Student: The target is a bacterial Ig-like domain-containing protein from Eubacteriales.

Target sequence: MKRWLTLTLAGLLALSLAGCGSSDGAGSSAPQKINSSSSESSSVQTAGDPWGLTLSVKDVTPTGLTLVITQQGGSPSGELQYGGAYTLEVEQDGTWQNVPDIVDGNFAWDGMAYLVTMDGETEQAVDWNWLFGPLSPGHYRLSKEFMDFRDTGDYDTQLYEVEFDIP

Starting minibinder: MIRITFPFAGIWYKIGEVPANDAEELARKIKEVLPDVEVEIVREENRTILIVRDKDGNESVIVLP

Tutor: Every structure and outcome here comes from prediction rather than experiment.

Student: The first mutant carries R3V, G57K and V61Q. Binder R3 forms a salt bridge with target E79 and touches L115, G57 has no stable contact, and V61 meets target L7, A108 and G111. True or false: these replacements would boost affinity?

Tutor: False; predicted affinity goes down. Q61 keeps only a backbone hydrogen bond to target G111, and V3 just grazes target M112. Losing the charge pair and some nonpolar packing probably hurts.

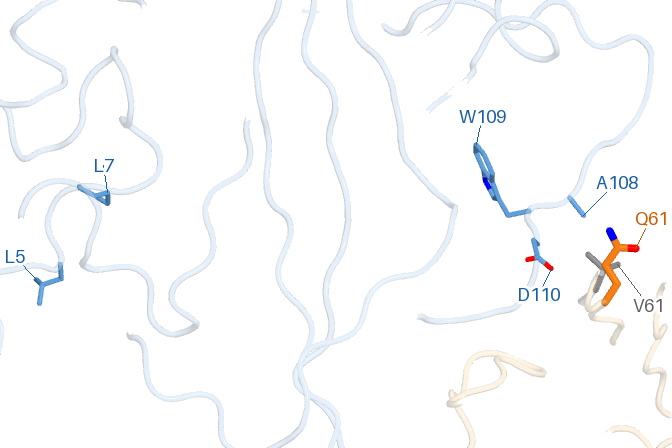
V61Q near target L7 and A108, with the old side chain gray, the new one orange and target residues blue. Dashes in these pictures mark polar contacts in a single prediction; the text follows the consensus of the predictions, so the two can differ.

Student: Binder T5 hydrogen-bonds to target Q81 and touches A113 and F149, P7 rests on target G111, and K14 meets target F149 and T152. Would T5F, P7L and K14Y be worth keeping?

Tutor: Yes, predicted binding improves, making this the current lead. F5 lies against target Q81, both new rings meet target F149, and binder L7 bonds to the target's G111 backbone. Binder W12 also gains contacts, though I4 and V63 lose theirs. Aromatic packing and a backbone NH that proline lacks may both help.

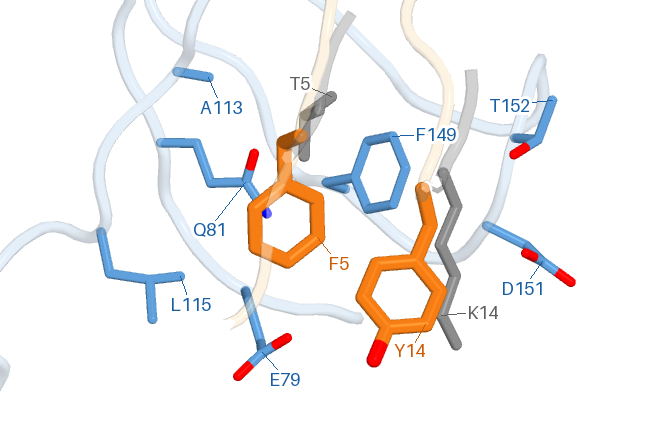
T5F and K14Y beside target Q81, A113, F149 and T152.

Student: Binder R47 only brushes target T8 and L9, and I49 has no lasting contact. Could R47V with I49V cost some grip?

Tutor: Yes, the modelled grip loosens. The pose shifts and neither valine engages the target, but such faint contacts hardly explain the loss.

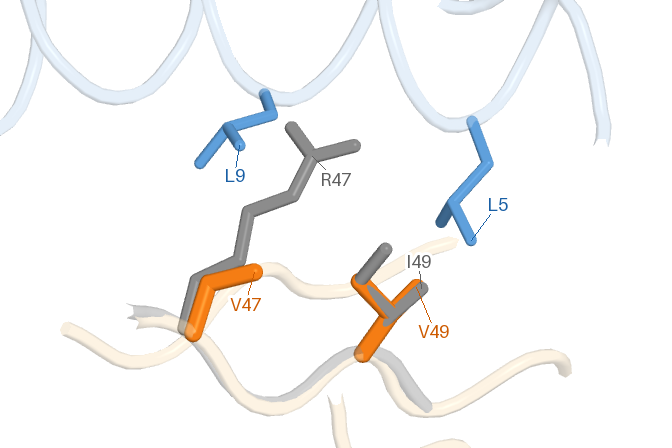
R47V and I49V near target L5 and L9, with the old binder overlaid on the new pose.

Student: How would you classify F5L, E40N and E59D? Binder F5 contacts target Q81, A113 and F149, E59 touches target W4, and E40 has no steady partner.

Tutor: Strongly detrimental, in the prediction. Binder L5 still packs there but loses the backbone bond to target A113, and D59 leaves target W4. Leucine may fit this patch less well than a flat ring.

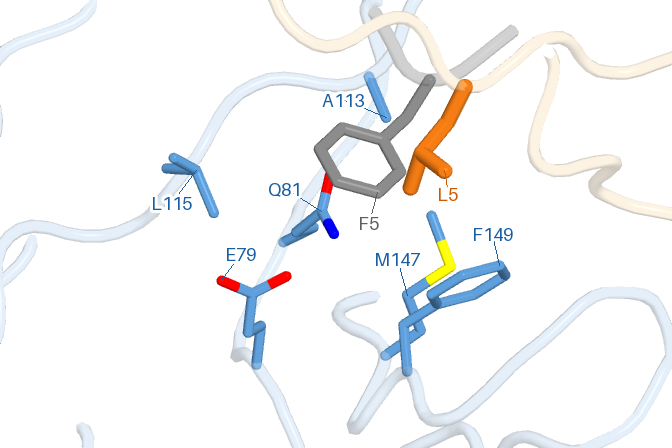
F5L among target Q81, A113 and F149.

Student: Binder Y14 meets target F149 and T152, V61 bonds to target G111, and S60 has no regular contact. Does a mutant with Y14K, S60D and V61A gain or lose affinity?

Tutor: It loses a great deal of predicted affinity. Those contacts survive, and A61 and, faintly, D60 reach target W4, so the cause is unclear. Lysine may cover target F149 less well than tyrosine.

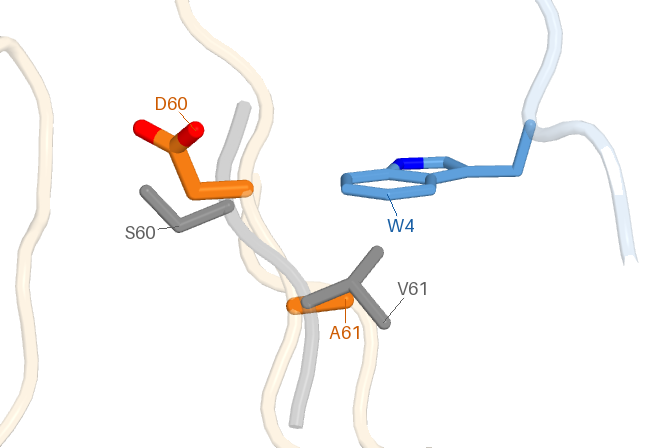
V61A and S60D near target W4, with the old binder overlaid on the new pose.

Student: Should F5T, E59Y and I62M go into affinity maturation? Binder F5 sits on target Q81 and F149, E59 on target W4, and I62 on target M112.

Tutor: No; they are predicted to undermine binding. T5 regains its hydrogen bond to target Q81, Y59 meets target A108, and M62 stays on target M112. The polar bond may not make up for the missing ring.

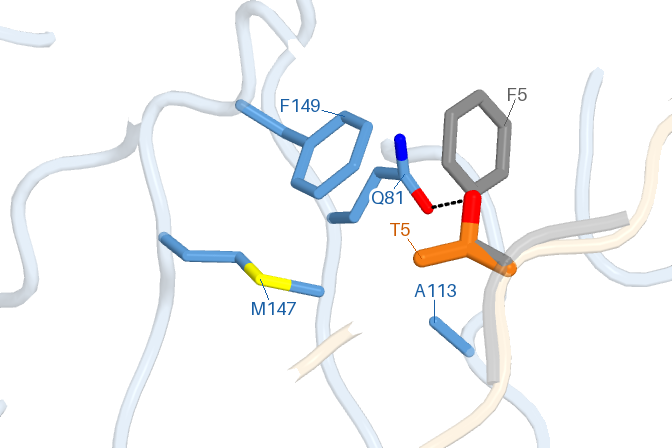
F5T by target Q81, A113 and F149, with the old binder overlaid on the new pose.

Student: True or false: Y14V with S60L would boost affinity? Binder Y14 leans on target F149 and bonds to T152, while S60 lacks a partner.

Tutor: False; computed affinity falls sharply. No reliable bound arrangement emerges, so the new contacts are unknown. Valine may be too short to reach target F149.

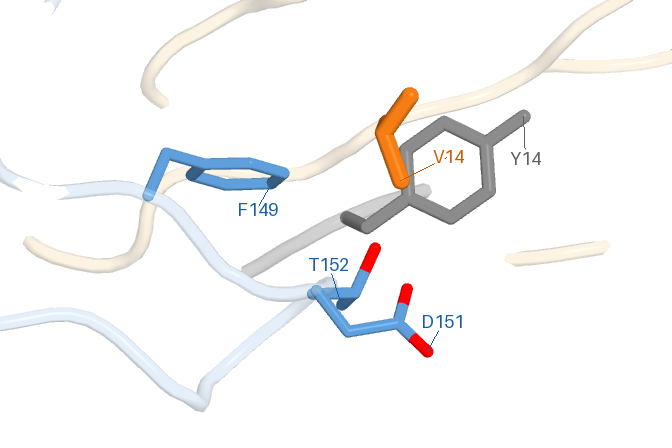
Y14V beside target F149, D151 and T152.

Student: Would A9E, Y14Q and E59Y be worth adopting? Binder A9 is in a loop without steady contacts, Y14 lies on target F149, and E59 on target W4.

Tutor: No, predicted binding declines steeply, and the binder's placement is uncertain. Removing the Y14 ring is again a suspect, though the other replacements could contribute.

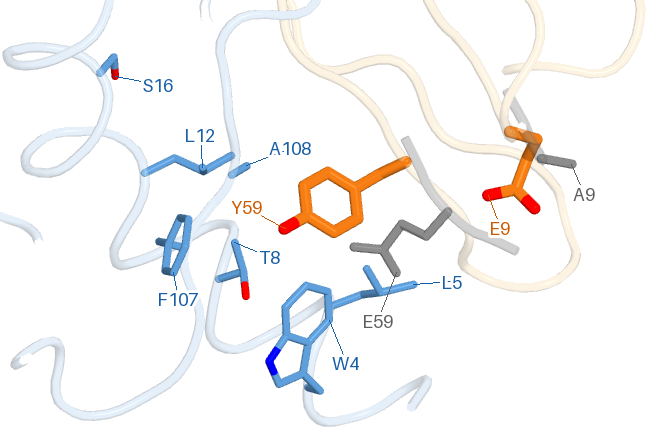
E59Y and A9E with target W4, F107 and A108.

Student: Could R3Y, E59S and S60Y cost grip? Binder R3 pairs with target E79, E59 touches target W4, and S60 holds nothing.

Tutor: Yes, the predicted grip loosens greatly, leaving no trustworthy pose. Tyrosine cannot supply the positive charge that target E79 seems to favor.

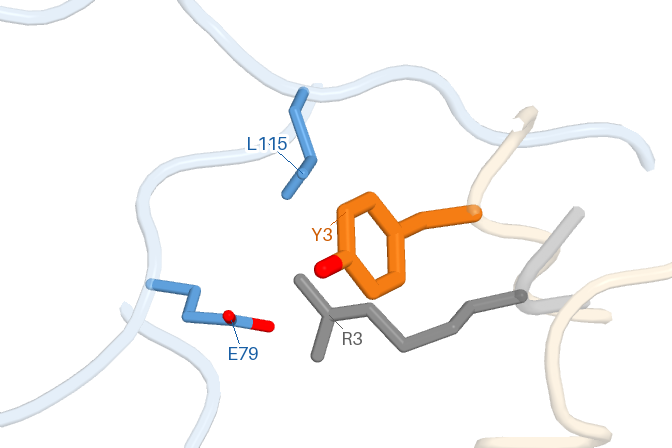
R3Y beside target E79 and L115.

Student: Binder I4 grazes target M112, I62 packs against it, and V61 bonds to target G111. Are I4Y, V61I and I62M enhancing, neutral or detrimental?

Tutor: Enhancing, by prediction, and this becomes the current lead. Y4 and M62 both press on target M112, I61 adds target W109, and binder V63 recovers target D110. Larger side chains plausibly fill the space along this loop better, although none is tested alone.

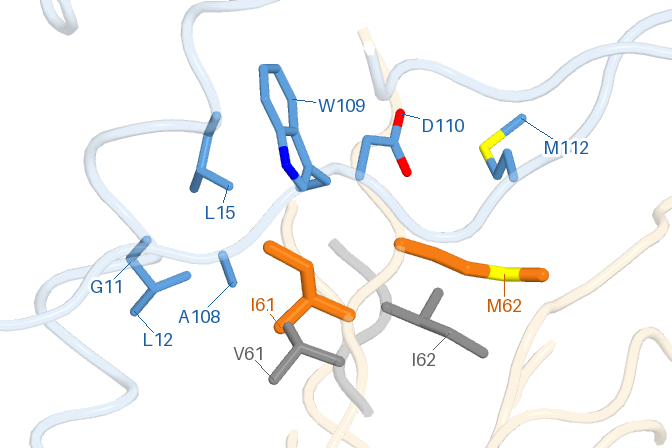
V61I and I62M by target W109, D110 and M112.

Student: Binder F6 touches target G111, while I30, in the helix, makes no stable target contact. Does F6L with I30V gain or lose affinity?

Tutor: Neither; predicted affinity is about the same, so the current lead stays. L6 still covers target G111, suggesting that a ring is unnecessary here.

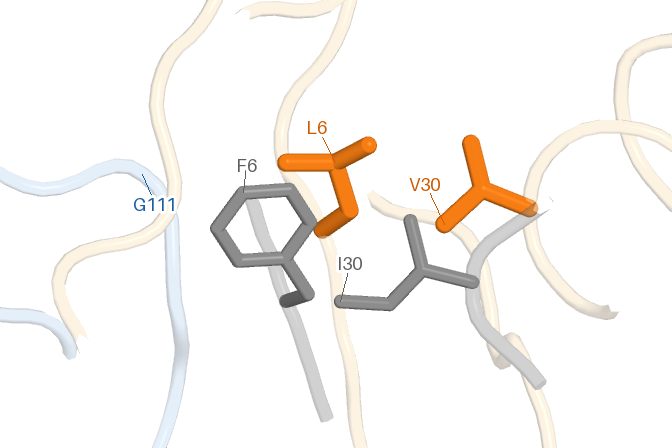
F6L and I30V with target G111.

Student: Should F6Y, R47L and I49L go forward? Binder F6 meets target G111, R47 now touches target L15, and I49 has no firm contact.

Tutor: No; they badly undermine modelled binding. Y6 keeps target G111, while L47 and L49 find target L9 and L5. The pose shifts and binder W12 loses target G83, which may matter more than the added contacts.

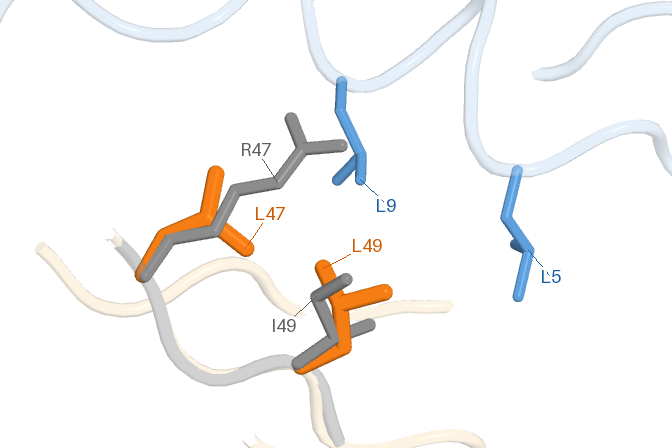
R47L and I49L near target L5 and L9, with the old binder overlaid on the new pose.

Student: Binder F5 rests on target Q81 and F149, I11 skims target G153 and Y155, and V63 holds target D110. True or false: F5L, I11V and V63L would boost affinity?

Tutor: False; predicted affinity drops a long way. V11 and L63 behave much as before, and binder L5 meets target Q81, A113, M147 and F149. The contacts do not explain the drop, but both F5L mutants fare poorly, hinting that ring shape matters.

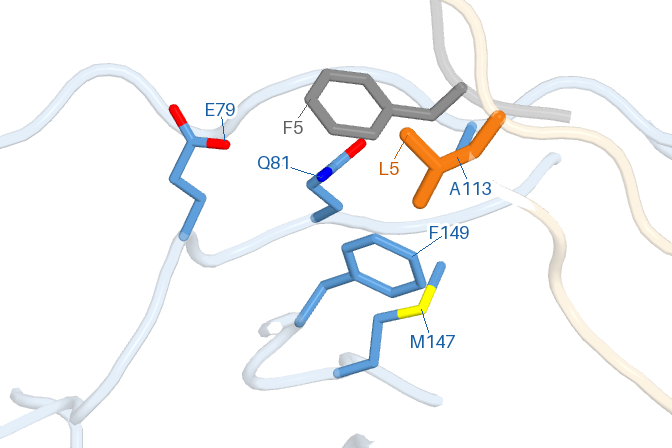
F5L among target Q81, A113, M147 and F149.

Student: Would I2E with F6L be worth keeping? Binder I2 has no persistent target contact, and F6 lies on target G111.

Tutor: Yes, predicted binding improves, and this is now the current lead. L6 keeps target G111, E2 finds no partner, and binder F5 gains packing on target A113. Since F6L changes little alongside I30V, I2E may be responsible, though no direct contact shows why.

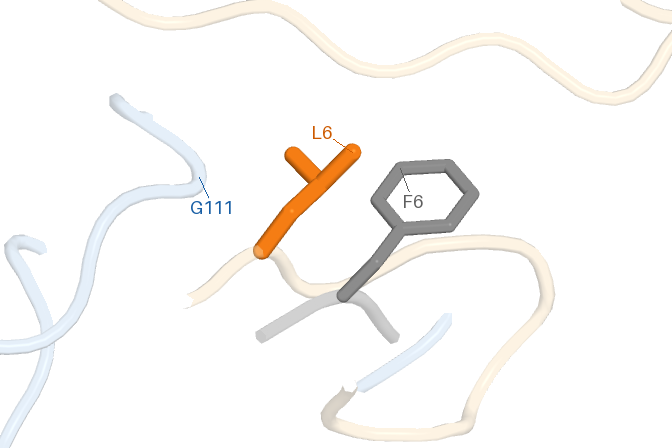
F6L beside target G111.

Student: Could F5D, L6F and L7P cost grip? Binder F5 covers target Q81, A113 and F149, while binder L6 touches target G111 and binder L7 bonds to its backbone.

Tutor: Yes, the computed grip loosens severely, with no dependable pose. Aspartate would put a charge on a largely nonpolar patch, and proline cannot donate a backbone hydrogen bond, so either could be at fault.

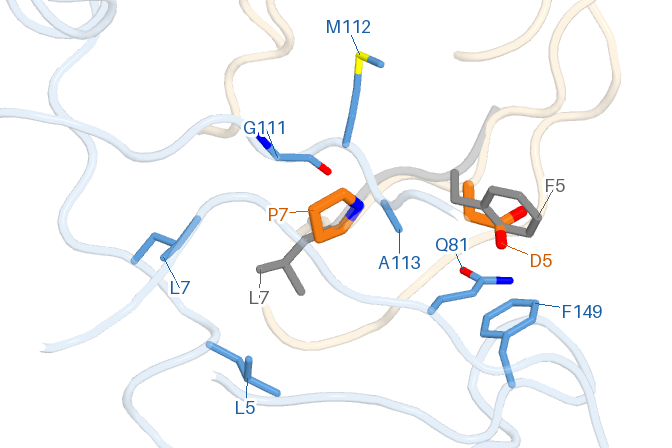
F5D and L7P near target Q81, G111 and F149, with the mutant overlaid on the earlier pose.

Student: How would you classify R3E, L7H and E59R? Binder R3 pairs with target E79, binder L7 bonds to target G111, and E59 now lacks a steady contact.

Tutor: Highly detrimental to predicted affinity, and the binder cannot be placed with confidence. Repulsion between E3 and target E79 is a plausible cause.

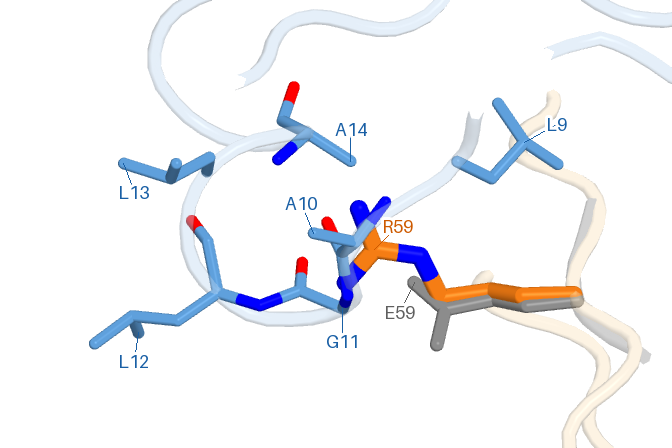
E59R near target L9, L12 and L13, with the mutant overlaid on the earlier pose.

Student: Does a mutant with F5R, E44K and I61V gain or lose affinity? Binder F5 meets target Q81, A113 and F149, I61 meets target W109, D110 and G111, and E44 has no stable partner.

Tutor: It loses much of its predicted affinity and docks differently. R5 moves to target Y82 and G111 through A113, and V61 to target W4 and A108. Arginine probably suits the F149 patch poorly.

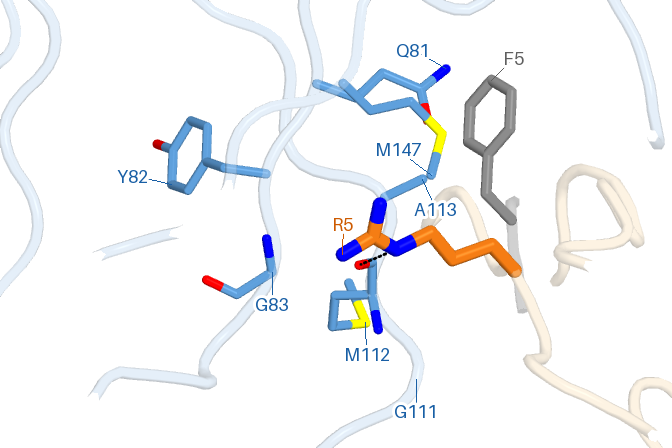
F5R near target Y82, G111, M112 and A113.

Student: Which design comes out best overall?

Tutor: The one carrying I2E, I4Y, T5F, F6L, P7L, K14Y, V61I and I62M. Its predicted binding is far better than the starting design's, and its interface is modelled with confidence.

Its sequence: MERYFLLFAGIWYYIGEVPANDAEELARKIKEVLPDVEVEIVREENRTILIVRDKDGNESIMVLP

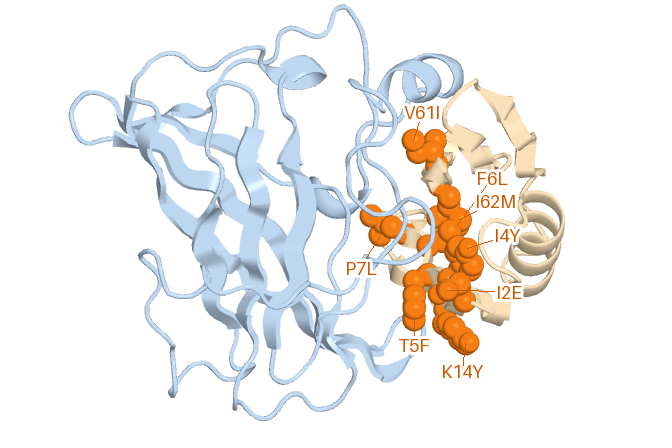
The whole final complex, with the target pale blue, the binder pale orange and side chains that differ from the start as orange spheres.

Student: What does this target want from a binder?

Tutor: The predictions favor aromatic binder residues F5, W12 and Y14 around target F149. W12 is never replaced, but it reaches widely, including target M147 and Y155. They also favor positive R3 opposite target E79. Along the target loop from W109 to M112, they favor largely nonpolar side chains at binder positions 4, 6, 61 and 62, with backbone hydrogen bonds from binder L7, I61 and V63.

They disfavor losing the rings at binder positions 5 and 14, putting a charge at 5 or proline at 7, and removing or reversing the charge at 3. New contacts with the target's N-terminal stretch bring no evident benefit. Because the replacements come in groups, each of these preferences remains an inference.